# Nanobody mutations at a helical site on a DinB family protein

Target, a DinB family protein from Bacteroidota: MPYELSPDEYAPFYADYVKQVADLSPADELARQLATVPATFLRFSDEQALYRYEAGKWSLKEVLGHLTDSERIFAARALRMARGDKTPLPGFDQNTYIGPAHFDQRSLVDLMDEFRAVRMATLALLRSLGAEELQRRGTASGATVSVRALFVIMAGHVRHHLAIVQQRYLPGMQ

Starting nanobody: QVQLQESGGGLVQPGGSLRLSCAASGTDVEKGVLGWYRQAPGKERELVASIVIRNYTFYAESVEGRFTISRDNVKNTLYLQMNSLKPEDTAMYYCRDFLSDSWGQGTQVTVSS

This is the structural model for those sequences.
């Protein structure tokens, strides 16, 4: 069952992520991505996954690592807000995470195993939440967001990057 | 058009085993993104297992170590080997092709003494 999000449940920056999953059940799409994410990345060898479609862009390994990093942050926000924690939560600069993470030095399967483990935890959290918890709101990156919007954003963020891989990476990789 | 047909369900005692089959046409099981779902009475459907290229697999925590997903590329068939079955495994089991969002008709598995 799709969530019927109001626009005041998420910052306008996330509108494209929300739009991508607007007609989907967030729980089903998050679970479905346990199949579609590996299907997108594991068609490549570790050497192929170092490909960047342009100088200064991320490798495929870095894209995958970014999906996992972002989900840990979004899930932590969802957890705190679901528990009624009103503390304003900071943003993060995703570009500054890539260098220290050294994703290119890890195998694609190892990166995928981390994504899977994190998504399993996300799904367990989602299953534990009732309607009251899902409608709770908090502040992150200076903007209001609802708990249920964070799960929608997690699903849409992954779809956004899978589309980029299809559109920008695959043509150069054959 | 993708068509999926499950078989192999039935009644089994706790501790028993079953192997489900999903015969596919219109999609290539070898290169596909396929999985098994189940729906117990009064529950939503849940993903049980999936398999993608390079035989990368996922299993729900409730079935890990007891169920094994596999495929036969020659027969274009997806399998779910279910061992050490428990009453809570009782459900209608569905095969899904994630790329076309196609479902089979389902096969009933009932685990009771």
């Amino acid at each position: 069952m799709p969530y019927e999000l109001s626009p005041d449940e998420y910052a306008p920056f996330y509108a494209d992520y929300v739009k991508q999953v607007a007609d989907l059940s967030p729980a089903d799409e998050l679970a479905r991505q346990l199949a579609t994410v590996p299907a997108t990345f594991l068609r490549f060898s570790d050497e192929q996954a170092l490909y960047r479609y342009e100088a200064g862009k991320w490798s495929l390994k870095e894209v995958l690592g970014h999906l996992t990093d972002s989900e840990r942050i979004f899930a932590a926000r969802a957890l705190r807000m679901a528990r009624g924690d009103k503390t304003p939560l900071p943003g993060f600069d995703q570009n500054t995470y890539i260098g220290p993470a050294h994703f290119d030095q890890r195998s694609l399967v190892d990166l995928m195993d981390e994504f899977r483990a994190v998504r399993m935890a996300t799904l367990a959290l989602l299953r534990s939440l009732g309607a009251e918890e899902l409608q709770r709101r908090g502040t992150a990156s200076g903007a209001t967001v609802s708990v249920r919007a964070l799960f929608v954003i997690m699903a849409g963020h992954v779809r956004h990057h899978l589309a980029i891989v299809q559109q920008r990476y695959l043509p150069g990789m054959q | 058009q993708v068509q999926l047909q499950e078989s192999g369900g039935g009644l089994v005692q706790p501790g028993g085993s079953l192997r489900l089959s999903c015969a596919a046409s219109g999609t290539d099981v070898e290169k596909g993104v396929l999985g098994w779902y189940r729906q117990a009475p009064g529950k939503e459907r849940e993903l049980v297992a999936s398999i993608v290229i390079r035989n990368y697999t996922f299993y729900a925590e409730s079935v890990e170590g007891r169920f094994t997903i596999s495929r036969d590329n020659v027969k274009n068939t997806l399998y779910l080997q279910m061992n050490s079955l428990k009453p809570e495994d009782t459900a209608m089991y569905y095969c899904r092709d994630f790329l076309s969002d196609s479902w089979g008709q389902g096969t009933q598995v009932t685990v009771s003494s």

The site is mostly helical. Target L34, A35, P38, A39, L42, M112 and M120 offer a nonpolar surface, with the charged D28, R32, R43, D113 and R116 alongside. Numbering runs sequentially along each chain and follows no antibody scheme.

The binder starts with V33 in CDR1 against target A35 and A39. CDR2 contributes V52, I53, R54, Y56, T57 and F58, which cover much of the nonpolar surface and hydrogen-bond to the target. Binder R96 and F98 in CDR3, with framework Y37, engage the region around target D28 and R32.

All structures and binding effects described here are computed rather than measured. Each mutant is made from the incumbent, the best design so far, and compared with it.

## L99->D

With L99->D, the predicted interaction is essentially undisturbed. Neither leucine nor aspartate at this CDR3 position keeps a steady contact with the target, so the new charge has no evident partner. The starting design remains the incumbent.

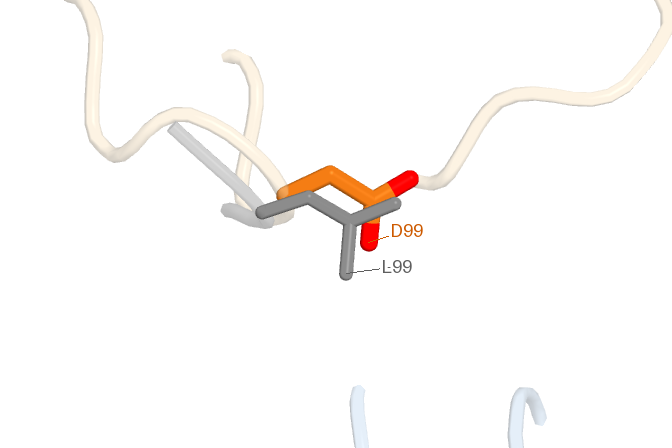
Binder L99->D, with the old side chain gray and the new one orange; target residues, blue in close-ups, are too distant to be drawn here. The close-ups each come from a single predicted structure, whose polar contacts are dashed; the text follows the consensus of the predictions, so the two can differ.

## V33->S

V33->S on the binder: predicted binding is up against the incumbent. Valine rests against target A35 and A39, whereas the smaller, polar serine only grazes them. Binder Y37 also loses its hydrogen bond to target D28. These reduced contacts do not explain the gain. S33 is carried forward.

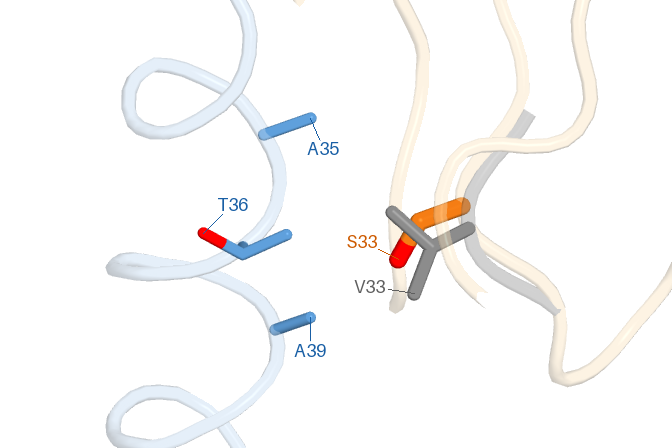
Binder V33->S beside target A35, T36 and A39.

## R54->D

For the binder carrying R54->D, the predicted association is strongly disfavored relative to the incumbent. This CDR2 arginine lies against target L42 and hydrogen-bonds to the backbone of L42 and F44. The mutant cannot be placed reliably on the target. Aspartate is shorter and cannot donate side-chain hydrogen bonds to backbone carbonyls, which may account for the loss. R54 stays.

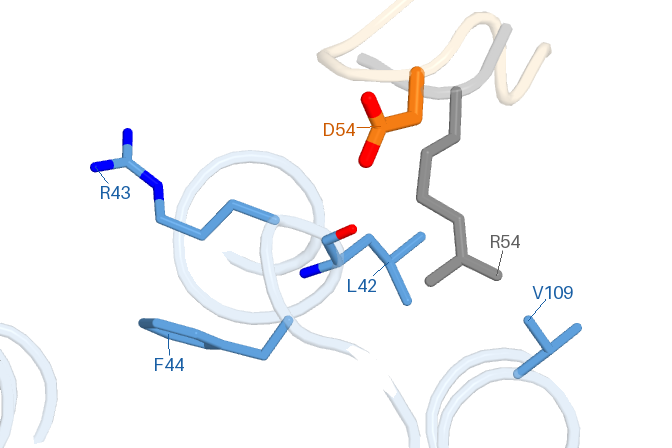
Binder R54->D, overlaid on the earlier design's pose, with target L42, R43, F44 and V109.

## R96->E

For the R96->E mutant, predicted binding deteriorates sharply. Binder R96 forms a salt bridge with target D28 but sits near the positive target R32. Glutamate pairs with R32 instead, and binder V52 loses its packing against target A35. The reversal may simply move the charge conflict to D28, so a new salt bridge need not be a net gain. The mutation is dropped.

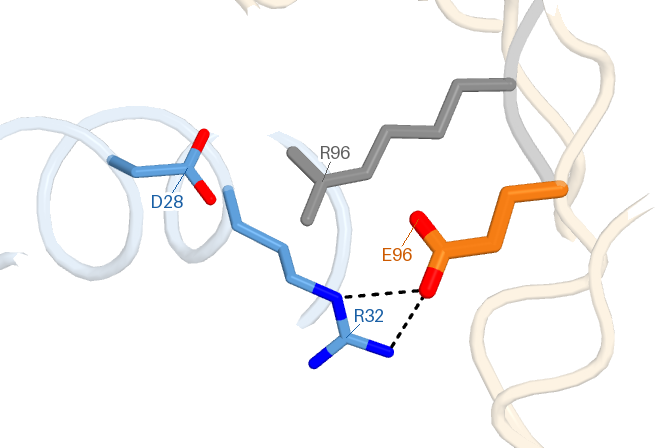
Binder R96->E with target D28 and R32.

## F98->Y

If F98->Y goes ahead, the incumbent is expected to be the better binder by far. Binder F98 sits against target R32 and A35, and its backbone hydrogen-bonds to R32. No dependable binding mode emerges with tyrosine. Its added hydroxyl may lack room or a polar partner on this helix face. F98 is retained.

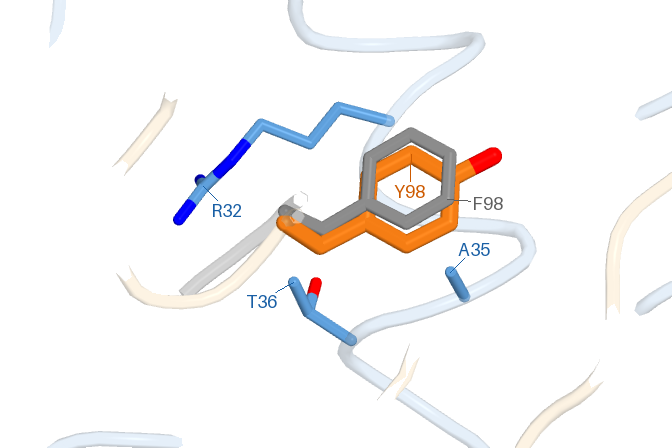
Binder F98->Y, superimposed on the earlier pose, with target R32, A35 and T36.

## F58->Y and F98->W

Due to F58->Y and F98->W together, the modelled interaction is severely undermined. Binder F58 ordinarily contacts target L34, R116 and M120, while F98 covers target R32 and A35. With both side chains enlarged and given a polar group, the binder's placement becomes uncertain. This mutant alone cannot say which change is responsible, and neither is kept.

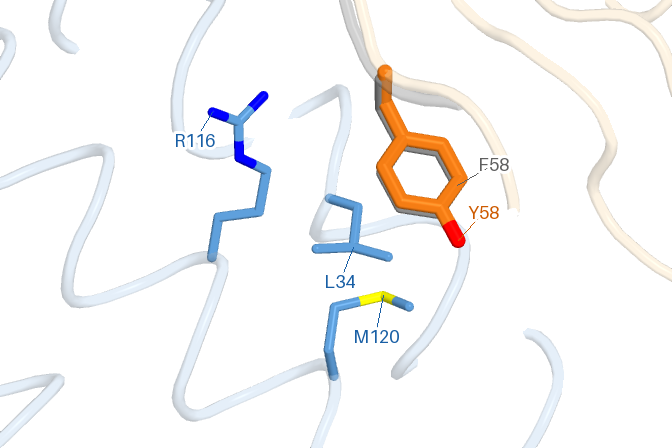
Binder F58->Y from the double mutant, laid onto the earlier pose, with target L34, R116 and M120.

## F58->Y

F58->Y alone on the binder: predicted binding is about flat against the incumbent. Tyrosine keeps the packing with target L34 and M120 but gives up that with R116. Since the hydroxyl is tolerated here, the preceding loss probably comes from F98->W, alone or in combination. The incumbent keeps F58.

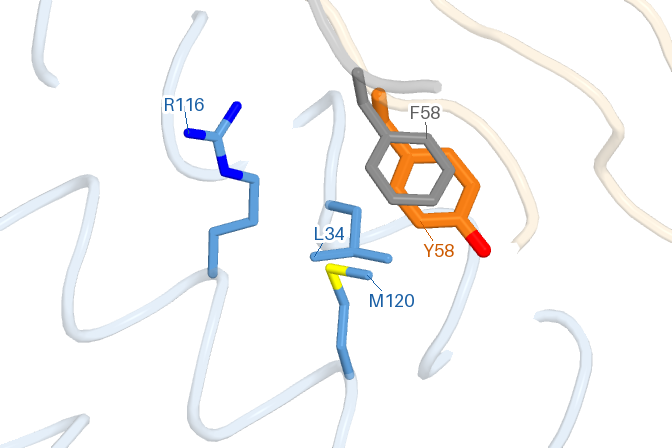
Binder F58->Y beside target L34, R116 and M120.

## L99->D in the S33 background

For the binder carrying L99->D, now alongside S33, the computed association is favored over the incumbent. Leucine brushes target R32 in this background, and aspartate makes no steady contact. Replacing a little-used hydrophobic side chain with a negative charge near target arginines could help, but no direct contact establishes that. The mutation was neutral earlier, so its effect appears to depend on context. D99 is carried forward.

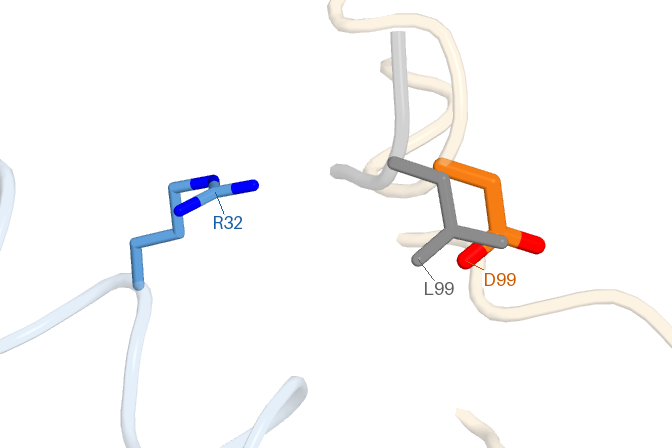
Binder L99->D near target R32.

## S50->I and I53->G

For the mutant with S50->I and I53->G, binding is predicted to deteriorate greatly. In the incumbent's CDR2, S50 only skims target L34 and A35, while I53 leans on target L42 and R43. The mutant yields no trustworthy complex. Isoleucine might crowd position 50, and glycine removes a side chain and loosens the loop, but the effects cannot be separated. Both are discarded.

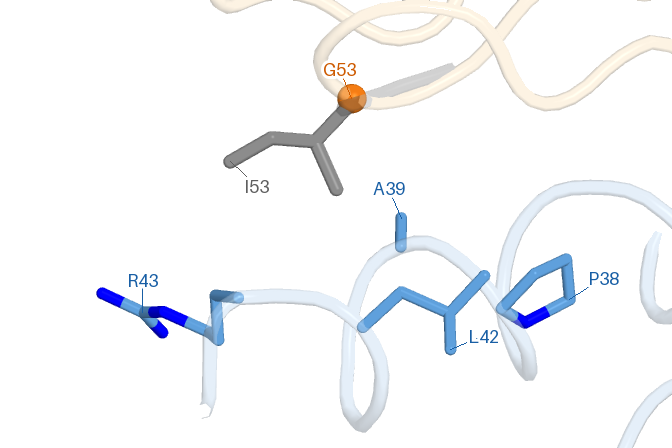
Binder I53->G from the double mutant, overlaid on the earlier pose, with target P38, A39, L42 and R43.

## I53->P

If I53->P goes ahead, the incumbent is predicted to remain the better binder. Proline still meets target L42 and R43, but its neighbors shift. Binder R54 gains a salt bridge with target D46, and binder S33 settles against target A39. Meanwhile binder V52, R54 and F58 lose packing with target A35, L42 and R116, respectively. Proline's constrained backbone may reseat the loop at a net cost. I53 stays in the incumbent.

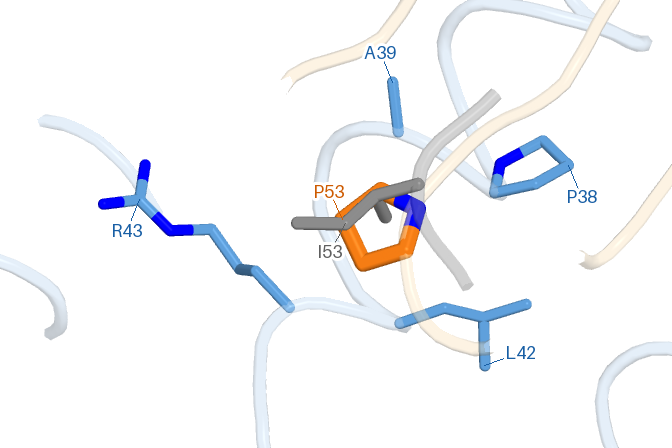
Binder I53->P with target P38, A39, L42 and R43.

## F98->M

Due to F98->M, the predicted interaction is badly weakened. The phenylalanine lies against target R32 and A35, and the methionine mutant has no reliable docking position. Methionine is hydrophobic but flexible, which suggests that this spot needs the flat, rigid shape of the phenyl ring as well as its nonpolar character. The mutation is not kept.

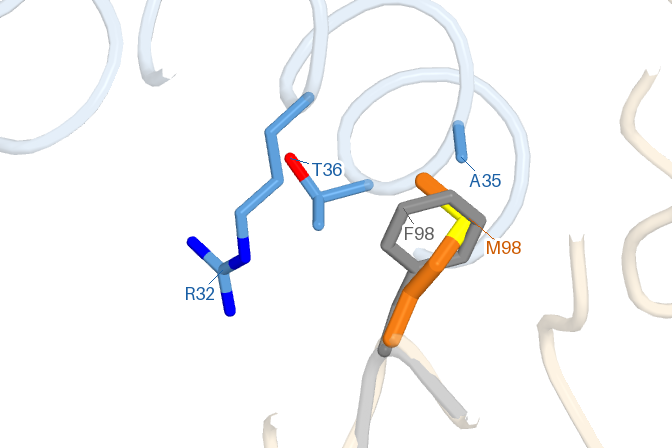
Binder F98->M, superimposed on the earlier pose, with target R32, A35 and T36.

## S33->A and R96->I

S33->A and R96->I on the binder: modelled binding is up against the incumbent. Alanine, like serine, makes only glancing contact with target A39. Isoleucine gives up the salt bridge to target D28 but removes the positive charge beside target R32, which it lightly touches. Binder Y37 regains its hydrogen bond to D28, and binder D101 forms a salt bridge with R32.

A neutral residue at 96 plausibly lets both target charges find other partners, although neither mutation is tested alone. A33 and I96 are carried forward together.

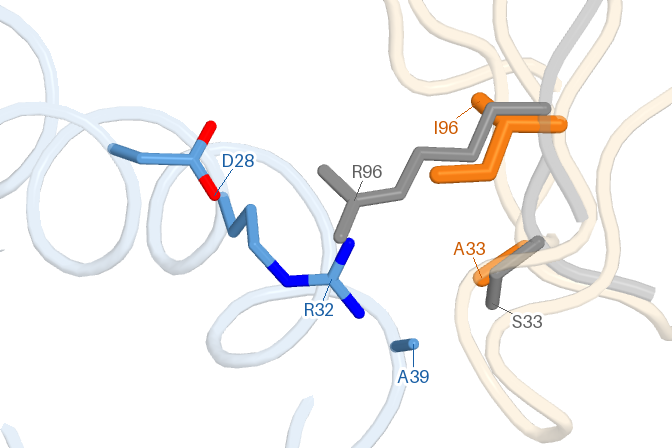
Binder R96->I and S33->A with target D28, R32 and A39.

## F98->D

For the binder carrying F98->D, the predicted association is heavily disfavored relative to the incumbent. Aspartate trades the ring's packing against target R32 and A35 for a salt bridge with R32 and contact with T36. Binder D101 loses its own bridge to R32, and binder Y37 and V52 lose their contacts with target D28 and A35, respectively. Framework E44 also comes near the like-charged target D28. The new bridge seems merely to replace an existing one at the expense of packing. F98 stays.

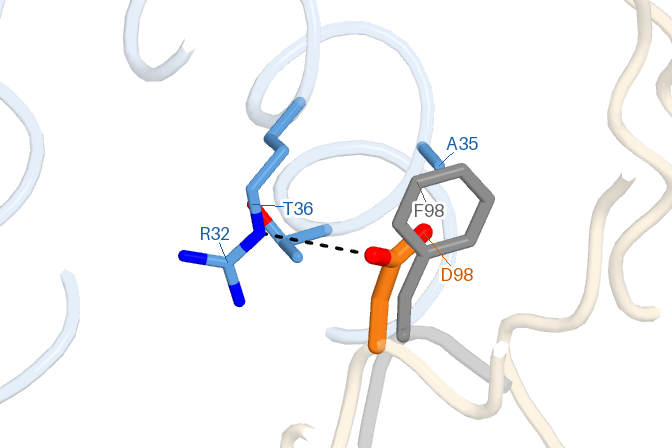
Binder F98->D beside target R32, A35 and T36.

## V52->L and F58->Y

For the mutant with V52->L and F58->Y, expected binding falls steeply. Binder V52 fits against target A35, P38 and A39, and binder F58 against target L34, R116 and M120. The mutant's position on the target is unresolved. F58->Y alone is about neutral in an earlier background, so suspicion falls on the longer leucine, which may not fit so close to the helix. Neither mutation is adopted.

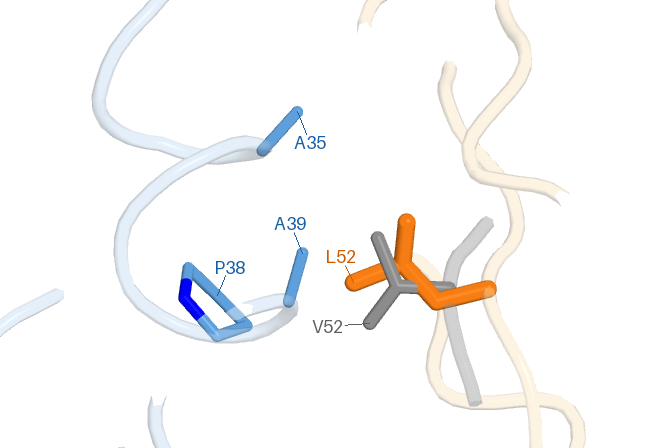
Binder V52->L from the double mutant, laid onto the earlier pose, with target A35, P38 and A39.

## F58->L

If F58->L goes ahead, the incumbent is expected to bind better than the mutant. Leucine keeps contact with target L34 and R116 but no longer reaches M120, and binder Y56 loses a hydrogen bond to the backbone of target D113. Phenylalanine and tyrosine both span L34 and M120, so an aromatic ring's reach appears useful here. F58 is retained.

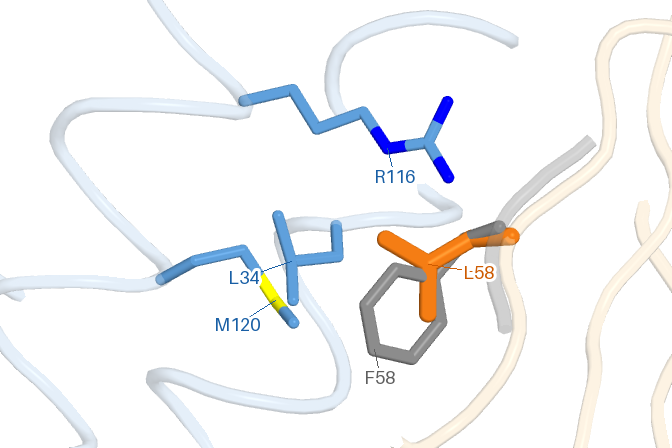
Binder F58->L with target L34, R116 and M120.

## V52->F

Due to V52->F, the computed interaction is greatly undermined. Phenylalanine contacts the same target residues as valine, A35, P38 and A39, and binder A33 and Y56 gain packing with target A39 and V109, respectively. However, binder R54 loses both its packing and its backbone hydrogen bond at target L42. Target D28 loses its bond to binder Y37 and has the acidic binder E44 nearby. The bulky ring probably shifts the binder on the helix. V52 stays.

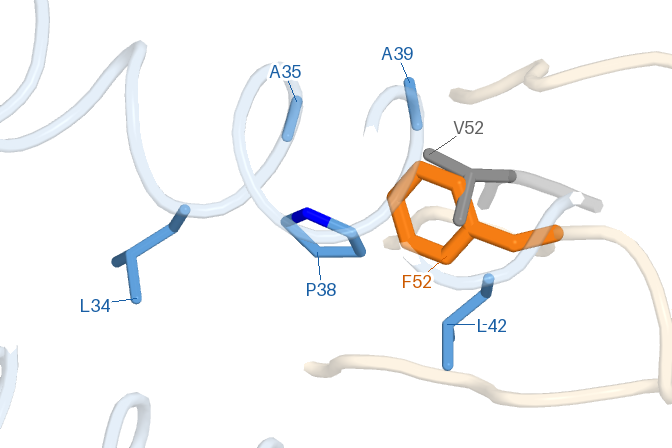
Binder V52->F among target L34, A35, P38, A39 and L42.

## I53->P in the A33, I96, D99 background

I53->P on the current binder: predicted binding is up against the incumbent. Proline keeps isoleucine's contact with target R43 but not with L42. Binder R54 again gains a salt bridge with target D46, this time keeping its packing against L42 while losing the hydrogen bond to that residue's backbone. Framework E61 gains contact with target M120.

There are apparent costs: binder V52 leaves target A35, binder Y37 loses its bond to target D28, and binder E44 approaches D28. Retaining more of the surrounding packing may be why proline helps here after hurting earlier, but the contacts do not settle it. P53 is kept.

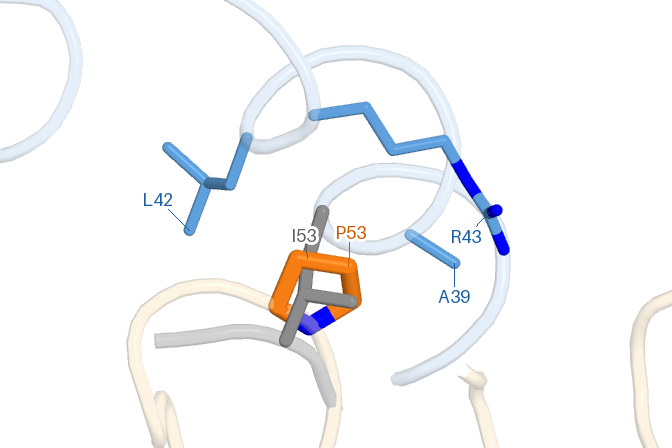
Binder I53->P with target A39, L42 and R43.

## V33->A, I53->P, R96->I and L99->D together

The last incumbent is the best design overall and is predicted to bind far better than the starting nanobody.

Final sequence: QVQLQESGGGLVQPGGSLRLSCAASGTDVEKGALGWYRQAPGKERELVASIVPRNYTFYAESVEGRFTISRDNVKNTLYLQMNSLKPEDTAMYYCIDFDSDSWGQGTQVTVSS

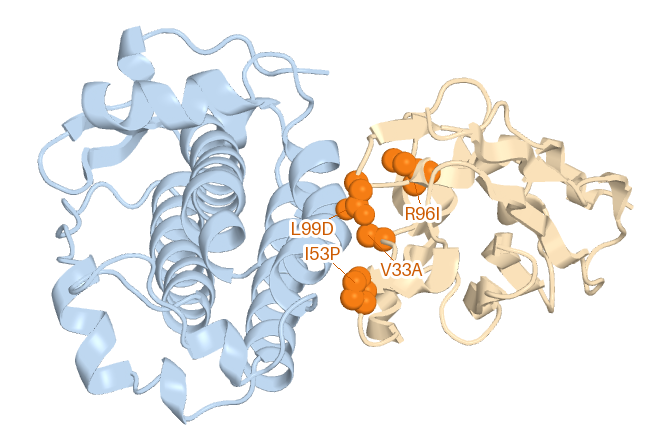
The final complex, with the target pale blue, the binder pale orange and the side chains that differ from the start as orange spheres.

## What this target wants from a binder

The predictions favor an interface carried by CDR2 and F98. Binder position 52 suits a compact valine against target P38 and A39. Position 54 suits arginine, which can lie along target L42, hydrogen-bond to the F44 backbone and pair with D46. Position 58 prefers an aromatic ring spanning target L34 and M120. At 98, phenylalanine against target R32, A35 and T36 is favored over every replacement tried.

Binder Y56 contacts target P38, L42, M112 and R116 and hydrogen-bonds to D113, while the backbone of binder T57 bonds to target R116. Both look important, though neither is tested by mutation.

Around this core, the models favor a small residue at 33 together with a neutral one at 96. Acidic CDR3 residues complement the target's arginines: in the final complex, binder D99 pairs with target R43 and binder D101 with target R32. Proline at 53 is favored only in the later background, and D99 also depends on context, so mutations merit retesting as the design changes.

The predictions argue against extra bulk at 52, leucine at 58, an acidic residue at 54, 96 or 98, and the combination of S50->I with I53->G. They also disfavor gaining a salt bridge to target R32 at the price of established packing and polar contacts.